A phenylalanine on one helix of GatE, subunit E of glutamyl-tRNA(Gln) amidotransferase, sits at the centre of the site studied here, surrounded by aliphatic side chains and a charged rim. The binder is a helical minibinder of 67 residues. All structures and binding outcomes described here are computed predictions, not measurements.

Target sequence: MQRKGFDVVLLTHEHIIELFELLASNKIPKESLEIIFENIMSGKSETVSRAIESSAVTSINEEDLHMILDKIIQENIELVKRDGLRSIRTLMGISMKEVRGKVSGKIVNELLEEKIKI

Starting binder sequence: PSPEERADAEQARQDRAALDYLDARLDRSDKEYLVDVFARASRDPRYSPAARRHFRRIVRELRRMIQ

In silico complex, binder last:
Amino acid sequence: MQRKGFDVVLLTHEHIIELFELLASNKIPKESLEIIFENIMSGKSETVSRAIESSAVTSINEEDLHMILDKIIQENIELVKRDGLRSIRTLMGISMKEVRGKVSGKIVNELLEEKIKI
Amino acid sequence: PSPEERADAEQARQDRAALDYLDARLDRSDKEYLVDVFARASRDPRYSPAARRHFRRIVRELRRMIQ
Repeated sequence: MQRKGFDVVLLTHEHIIELFELLASNKIPKESLEIIFENIMSGKSETVSRAIESSAVTSINEEDLHMILDKIIQENIELVKRDGLRSIRTLMGISMKEVRGKVSGKIVNELLEEKIKI
Repeated sequence: PSPEERADAEQARQDRAALDYLDARLDRSDKEYLVDVFARASRDPRYSPAARRHFRRIVRELRRMIQ
């Protein structure tokens, strides 16, 4: 049974400000934004704050991210040895396939640069 | 103009003001991501025609901010 679904709730300017501000300040992973958006539009949550509380939105923790990136670098160590910092373009493609939806590409790029410089 | 048209115009004005405020706070990558989210939502039949029109307006405004 569809209880008015998405056609009952319209996105307000308050929702826009709250939601986009969370994205701009990196308080939520980009991929969580869509979950929050859908909760608001379906009427499950009246505010962005409520949607966060009820969604149990999770992001990748820093330790797990480092572990994933270290694994990717090790699996491609010959490329890294050969190309140095130029290998980052290839490593970004691989890394984002693993962590798409959980962390921003800016953070991944910064961490890869740090790890390869050493 | 109909009451619906007046409400739509008011919503558009409020949306523009909100997005103008956010323009300096969102980087290009954020804006491109939001375009993708709202463009996909604008094609999702689970949303009402009014909601999908609203999403298309948001996409238009975000693309303007990227230019």

In the starting model, binder residues Leu19, Leu22, Leu26, Leu34 and Phe38 gather around that phenylalanine, target Phe20. Each variant is built on the best design so far, called the reference, and compared with it. Substitutions are always in the binder.

The first variant has histidine in place of Tyr21, glutamate in place of Asp27, alanine in place of Tyr33 and valine in place of Ile58, and it is a far poorer predicted binder. In the reference, Tyr33 on helix 2 lies against target Lys30 and Leu33 and hydrogen-bonds to the Lys30 backbone, which alanine cannot reproduce. Tyr21 bonds to target Glu21, Ile58 touches target Ile16, and Asp27 has no lasting contact. Shortening the interface side chains probably costs packing, but the variant cannot be placed reliably on the target.

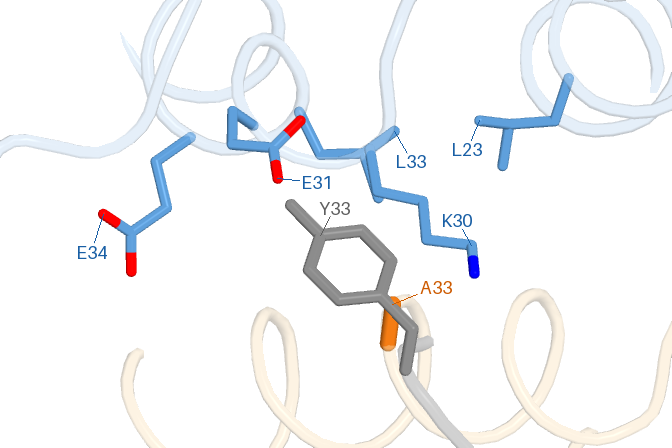
Alanine in place of Tyr33 near target Lys30 and Leu33, with the old side chain gray, the new one orange and target residues blue. Only one of the repeated predictions is pictured each time, with dashes for its possible hydrogen bonds; the text follows the consensus of the predictions, so the two can differ.

Tyrosine in place of Gln14, methionine in place of Ala18, phenylalanine in place of Leu19 and phenylalanine in place of Asp30 are together predicted to impair binding severely. The three helix 1 positions normally meet target His13, Ile17 and Phe20, respectively, while Asp30 pairs with target Lys30. Every replacement is larger, so crowding is plausible, although no dependable pose confirms it.

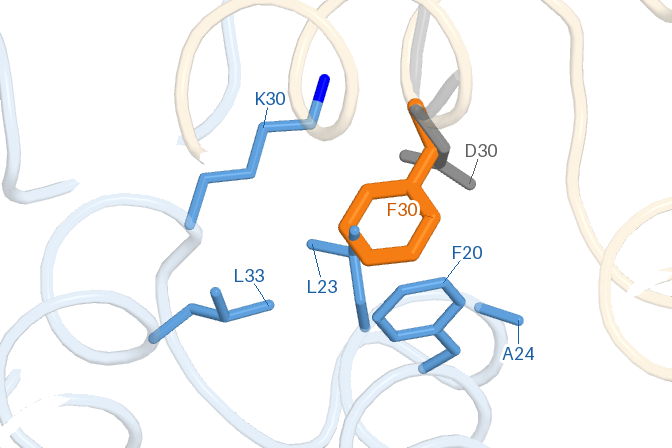
Phenylalanine in place of Asp30, overlaid on the reference pose near target Leu23 and Lys30.

With arginine in place of Leu34 and asparagine in place of Ser48, predicted binding is greatly diminished. Leu34 nestles among target Phe20, Leu23 and Leu33, whereas Ser48 only grazes target Asp7. The binding mode becomes uncertain, and a charge in that nonpolar pocket is the likelier cause.

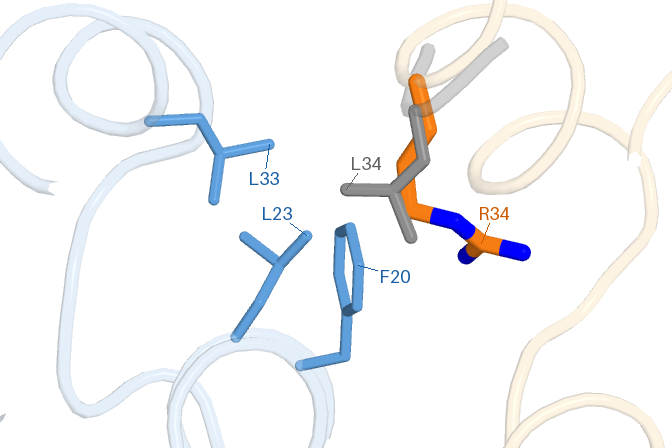
Arginine in place of Leu34, with target Phe20, Leu23 and Leu33.

Glutamate in place of Tyr47, on its own, makes a much poorer predicted binder with no clear pose. This loop tyrosine covers target Phe6, Phe37 and Met41. Glutamate offers a charge where these residues had a ring to rest against, and it may also be repelled by nearby target Glu38.

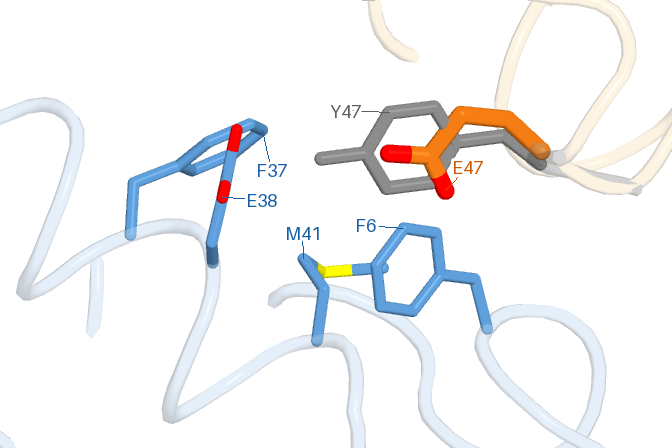
Glutamate in place of Tyr47, overlaid on the reference pose with target Phe6, Phe37, Glu38 and Met41.

Tryptophan in place of Leu26 is predicted to impair binding sharply. The leucine, in the loop after helix 1, fits against target Phe20 and Ala24. The variant finds no convincing placement, which suggests that the space suits a compact side chain better than a broad, rigid ring.

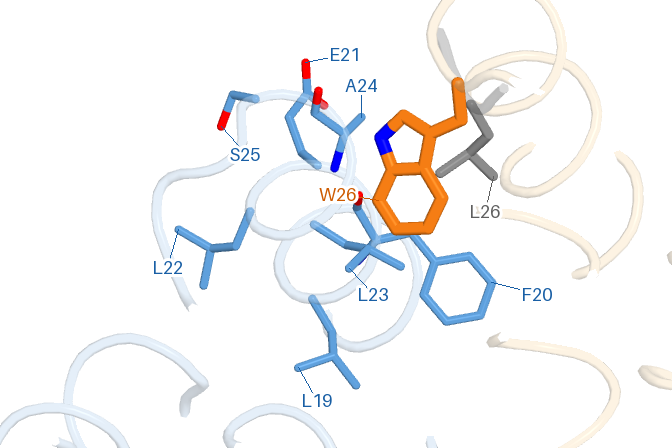
Tryptophan in place of Leu26, overlaid on the reference pose near target Phe20 and Ala24.

The next variant combines leucine in place of Arg25, isoleucine in place of Leu34, methionine in place of Tyr47 and isoleucine in place of Leu62, and it is a far poorer predicted binder. It gives up the Arg25 salt bridge to target Glu21 and the ring at position 47, and it moves the branch point of the pocket residue at 34. Leu62 only brushes target Phe20. Without a trustworthy pose, the loss cannot be divided among them.

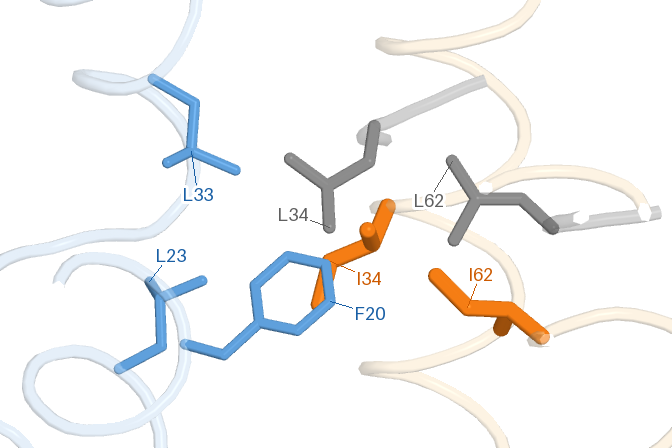
Isoleucine in place of both Leu34 and Leu62, with target Phe20, Leu23 and Leu33.

Asparagine in place of Arg25, phenylalanine in place of Leu26, tryptophan in place of His54 and leucine in place of Phe55 are predicted to diminish binding greatly. The charge facing target Glu21 is again removed, and position 26 again receives a ring. On helix 3, the residue beside target Leu11 grows, while the one against target Phe37 and Met41 shrinks. Any of these could explain the unresolved pose.

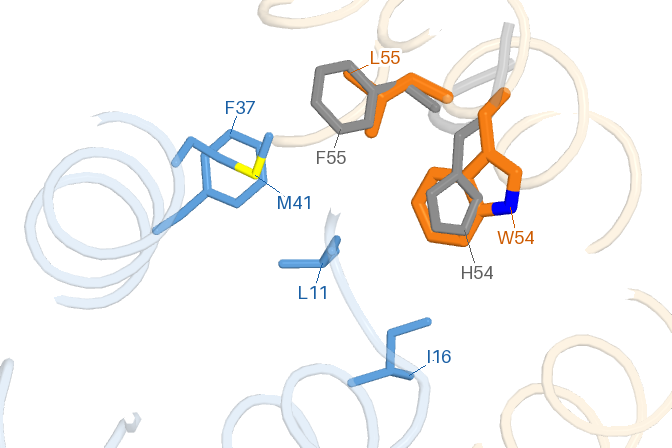
Tryptophan in place of His54 and leucine in place of Phe55, overlaid on the reference pose with target Leu11, Ile16, Phe37 and Met41.

Tyrosine in place of Gln14, paired with aspartate in place of Arg46, gives a much poorer predicted binder. Gln14 hydrogen-bonds to target His13, and Arg46 touches target Phe6 and forms a salt bridge with Glu38. Aspartate may turn that attraction into repulsion, but the pose is uncertain and the tyrosine could also be responsible.

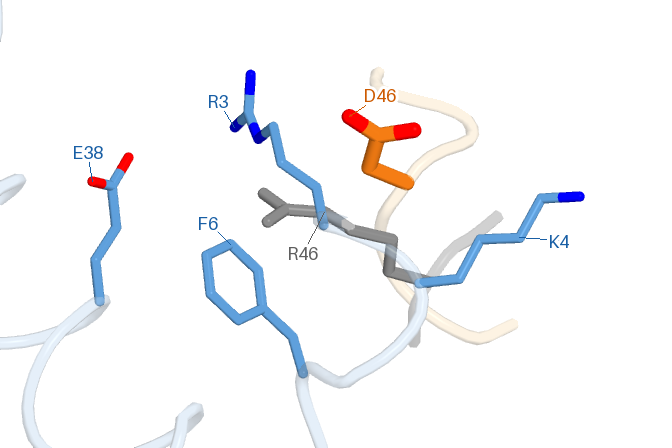
Aspartate in place of Arg46, near target Phe6 and Glu38.

Lysine in place of Gln14, glutamate in place of Asp30, glutamine in place of Tyr33 and arginine in place of His54 are predicted to impair binding heavily. They alter the partners of target His13, Lys30, Leu33 and Leu11 all at once, and no reliable complex emerges. Losing the Tyr33 ring, as in the first variant, is one possible cause.

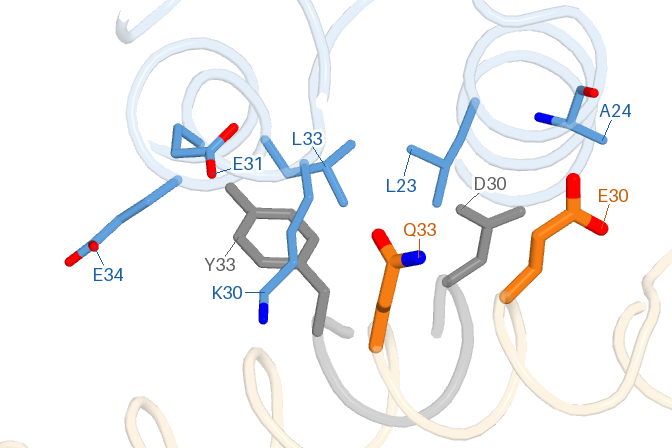
Glutamine in place of Tyr33 and glutamate in place of Asp30, near target Leu23, Lys30 and Leu33.

Threonine in place of Ala51 with arginine in place of His54 is predicted to improve binding, and this variant becomes the reference. Ala51 scarcely reached target Leu10 and Met41, whereas threonine hydrogen-bonds to target Asp7. Arginine trades the histidine's packing against target Leu11 for a hydrogen bond to its backbone. Elsewhere, the Ser48 backbone bonds to Asp7, and Tyr21 and Leu22 reach target Ile17, while Leu26 leaves target Ala24 and Ile58 leaves Ile16. Hydrogen-bond donors appear to suit this target loop, though neither substitution is tested alone. Arg54 was also in the preceding variant, so that loss probably depended on its companions.

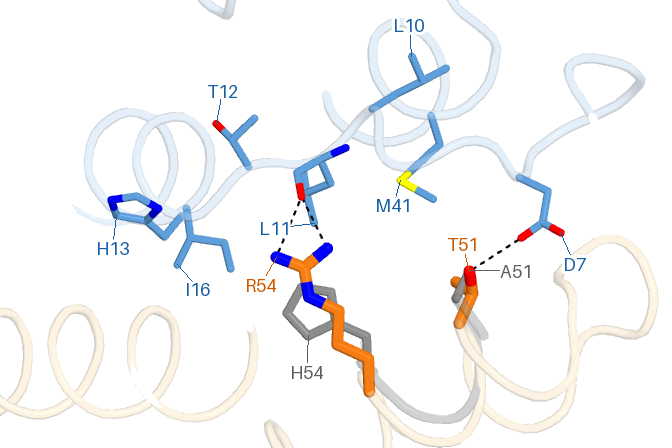
Arginine in place of His54 and threonine in place of Ala51, near target Asp7 and Leu11.

Alanine in place of Ser29, histidine in place of Asp30, methionine in place of Arg46 and tyrosine in place of Ala50 are predicted to boost binding, and all are carried forward. Positions 29 and 30 give up their polar links to target Lys30, but histidine keeps contact with target Leu23 and adds Ala24. Methionine does not retain the arginine's hold on target Phe6 and Glu38. Tyr50 rests against target Asp7, which the alanine did not reach. Tyr33 gains a bond to the backbone of target Glu34, and Ser48 loses its backbone bond to Asp7. The new contacts seem to outweigh the lost salt bridges, which are evidently dispensable in this combination.

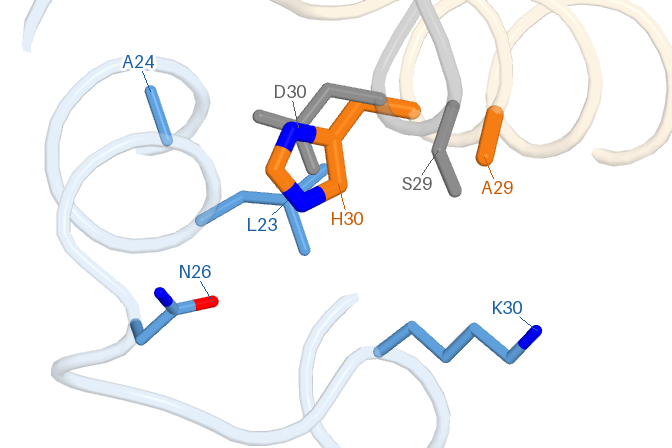
Histidine in place of Asp30 and alanine in place of Ser29, near target Leu23, Ala24 and Lys30.

Histidine in place of Glu4 yields a poorer predicted binder. Near the start of helix 1, the glutamate touches target Gly5, while histidine makes no persistent contact. Thr51 gains packing with target Asp7, but Tyr21 loses packing with target Glu21, Phe38 with Leu11, and Tyr33 its bond to Glu34. These scattered changes suggest a small shift of the whole binder.

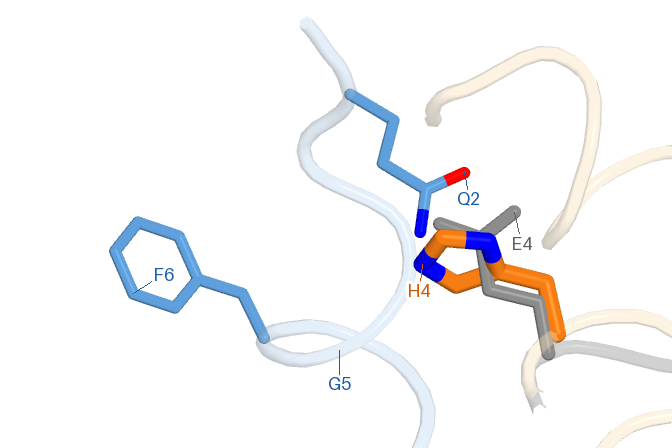
Histidine in place of Glu4, with target Gln2, Gly5 and Phe6.

Arginine in place of Glu4 with valine in place of Leu34 is predicted to diminish binding greatly. The Gly5 contact is lost again, and valine reaches target Phe20 but no longer Leu23 or Leu33. Phe38 picks up target Ile16, yet Leu19 parts from Phe20, His30 from Ala24 and Tyr33 from the Glu34 backbone. An underfilled pocket probably adds to the cost of replacing Glu4.

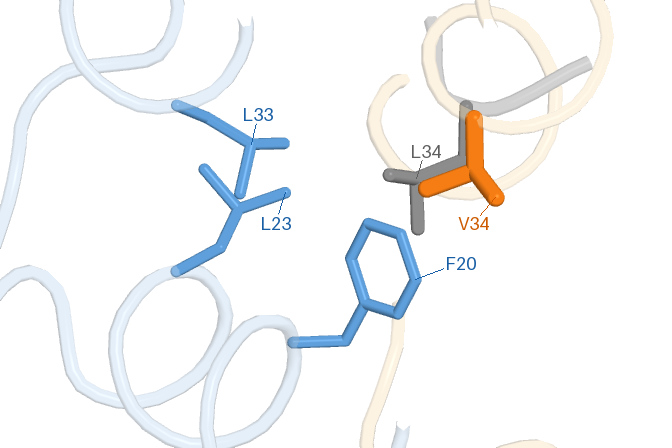
Valine in place of Leu34, with target Phe20, Leu23 and Leu33.

Arginine in place of Glu61 produces a better predicted binder and is adopted into the reference. Neither side chain at this helix 3 position stays in touch with the target, so contacts do not explain the gain. A longer-range effect of reversing the charge is possible.

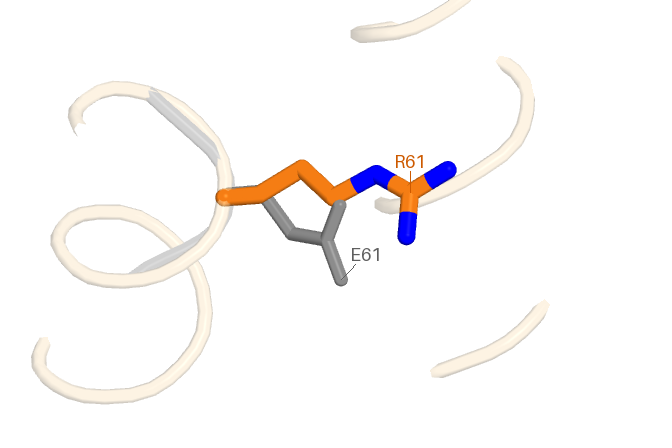
Arginine in place of Glu61, with the earlier binder overlaid on the new pose and no target residue near enough to draw.

Leucine in place of Ala7, tyrosine in place of Leu19, glutamine in place of Tyr50 and alanine in place of Arg54 are predicted to impair binding severely, leaving the pose undefined. Ala7 has no regular target partner. The other substitutions put a larger ring against target Phe20, remove the ring beside target Asp7 and eliminate the side chain that bonds to the Leu11 backbone, each a plausible cost.

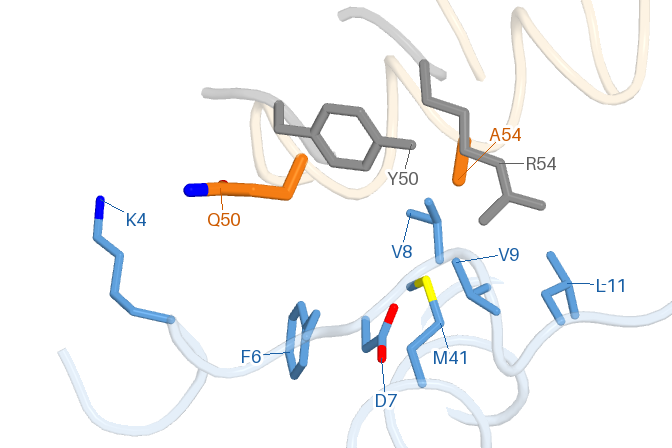
Alanine in place of Arg54 and glutamine in place of Tyr50, near target Asp7 and Leu11.

Lysine in place of Phe38 with methionine in place of Arg43 makes a far poorer predicted binder. Phe38 spans target Leu11, Phe20 and Phe37, while Arg43 has no consistent contact. No pose is well supported, but exchanging a central ring for a charge is the more likely explanation.

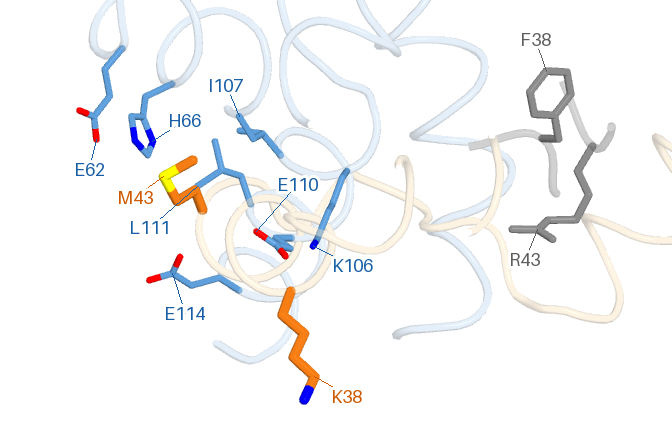
Lysine in place of Phe38 and methionine in place of Arg43, overlaid on the reference pose with target residues including Lys106, Ile107 and Glu110.

The best design overall carries Ala29, His30, Met46, Tyr50, Thr51, Arg54 and Arg61, and it is a far better predicted binder than the start. Its interface is confidently modelled and also shows binder Asp44 and Met46 meeting target Arg100, with Tyr47 hydrogen-bonded to target Glu38.

Final binder sequence: PSPEERADAEQARQDRAALDYLDARLDRAHKEYLVDVFARASRDPMYSPYTRRRFRRIVRRLRRMIQ

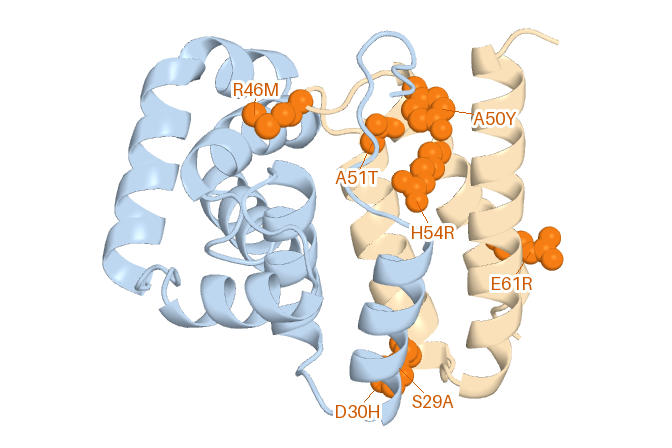
The final complex, with the target pale blue, the binder pale orange and side chains that differ from the start as orange spheres.

For this target, the predictions favor a closely fitted nonpolar core: binder leucines at 19, 22, 26 and 34 and Phe38 around target Phe20, Tyr33 over target Lys30 and Leu33, and Tyr47 and Phe55 toward target Met41. At the edge, they favor hydrogen-bond donors at 51 and 54 for target Asp7 and the Leu11 backbone, and the combination that includes His30 and Tyr50. Glu4 is worth keeping, and arginine is preferred to glutamate at 61. Gln14 and Arg25 remain as polar partners for target His13 and Glu21, whereas the salt bridges from 30 and 46 can be traded away. The clearest things to avoid are glutamate at 47 and tryptophan at 26. Evidence from combined substitutions also argues against charges at 34 or 38, β-branched residues at 34, rings at 19 and loss of the ring at 33.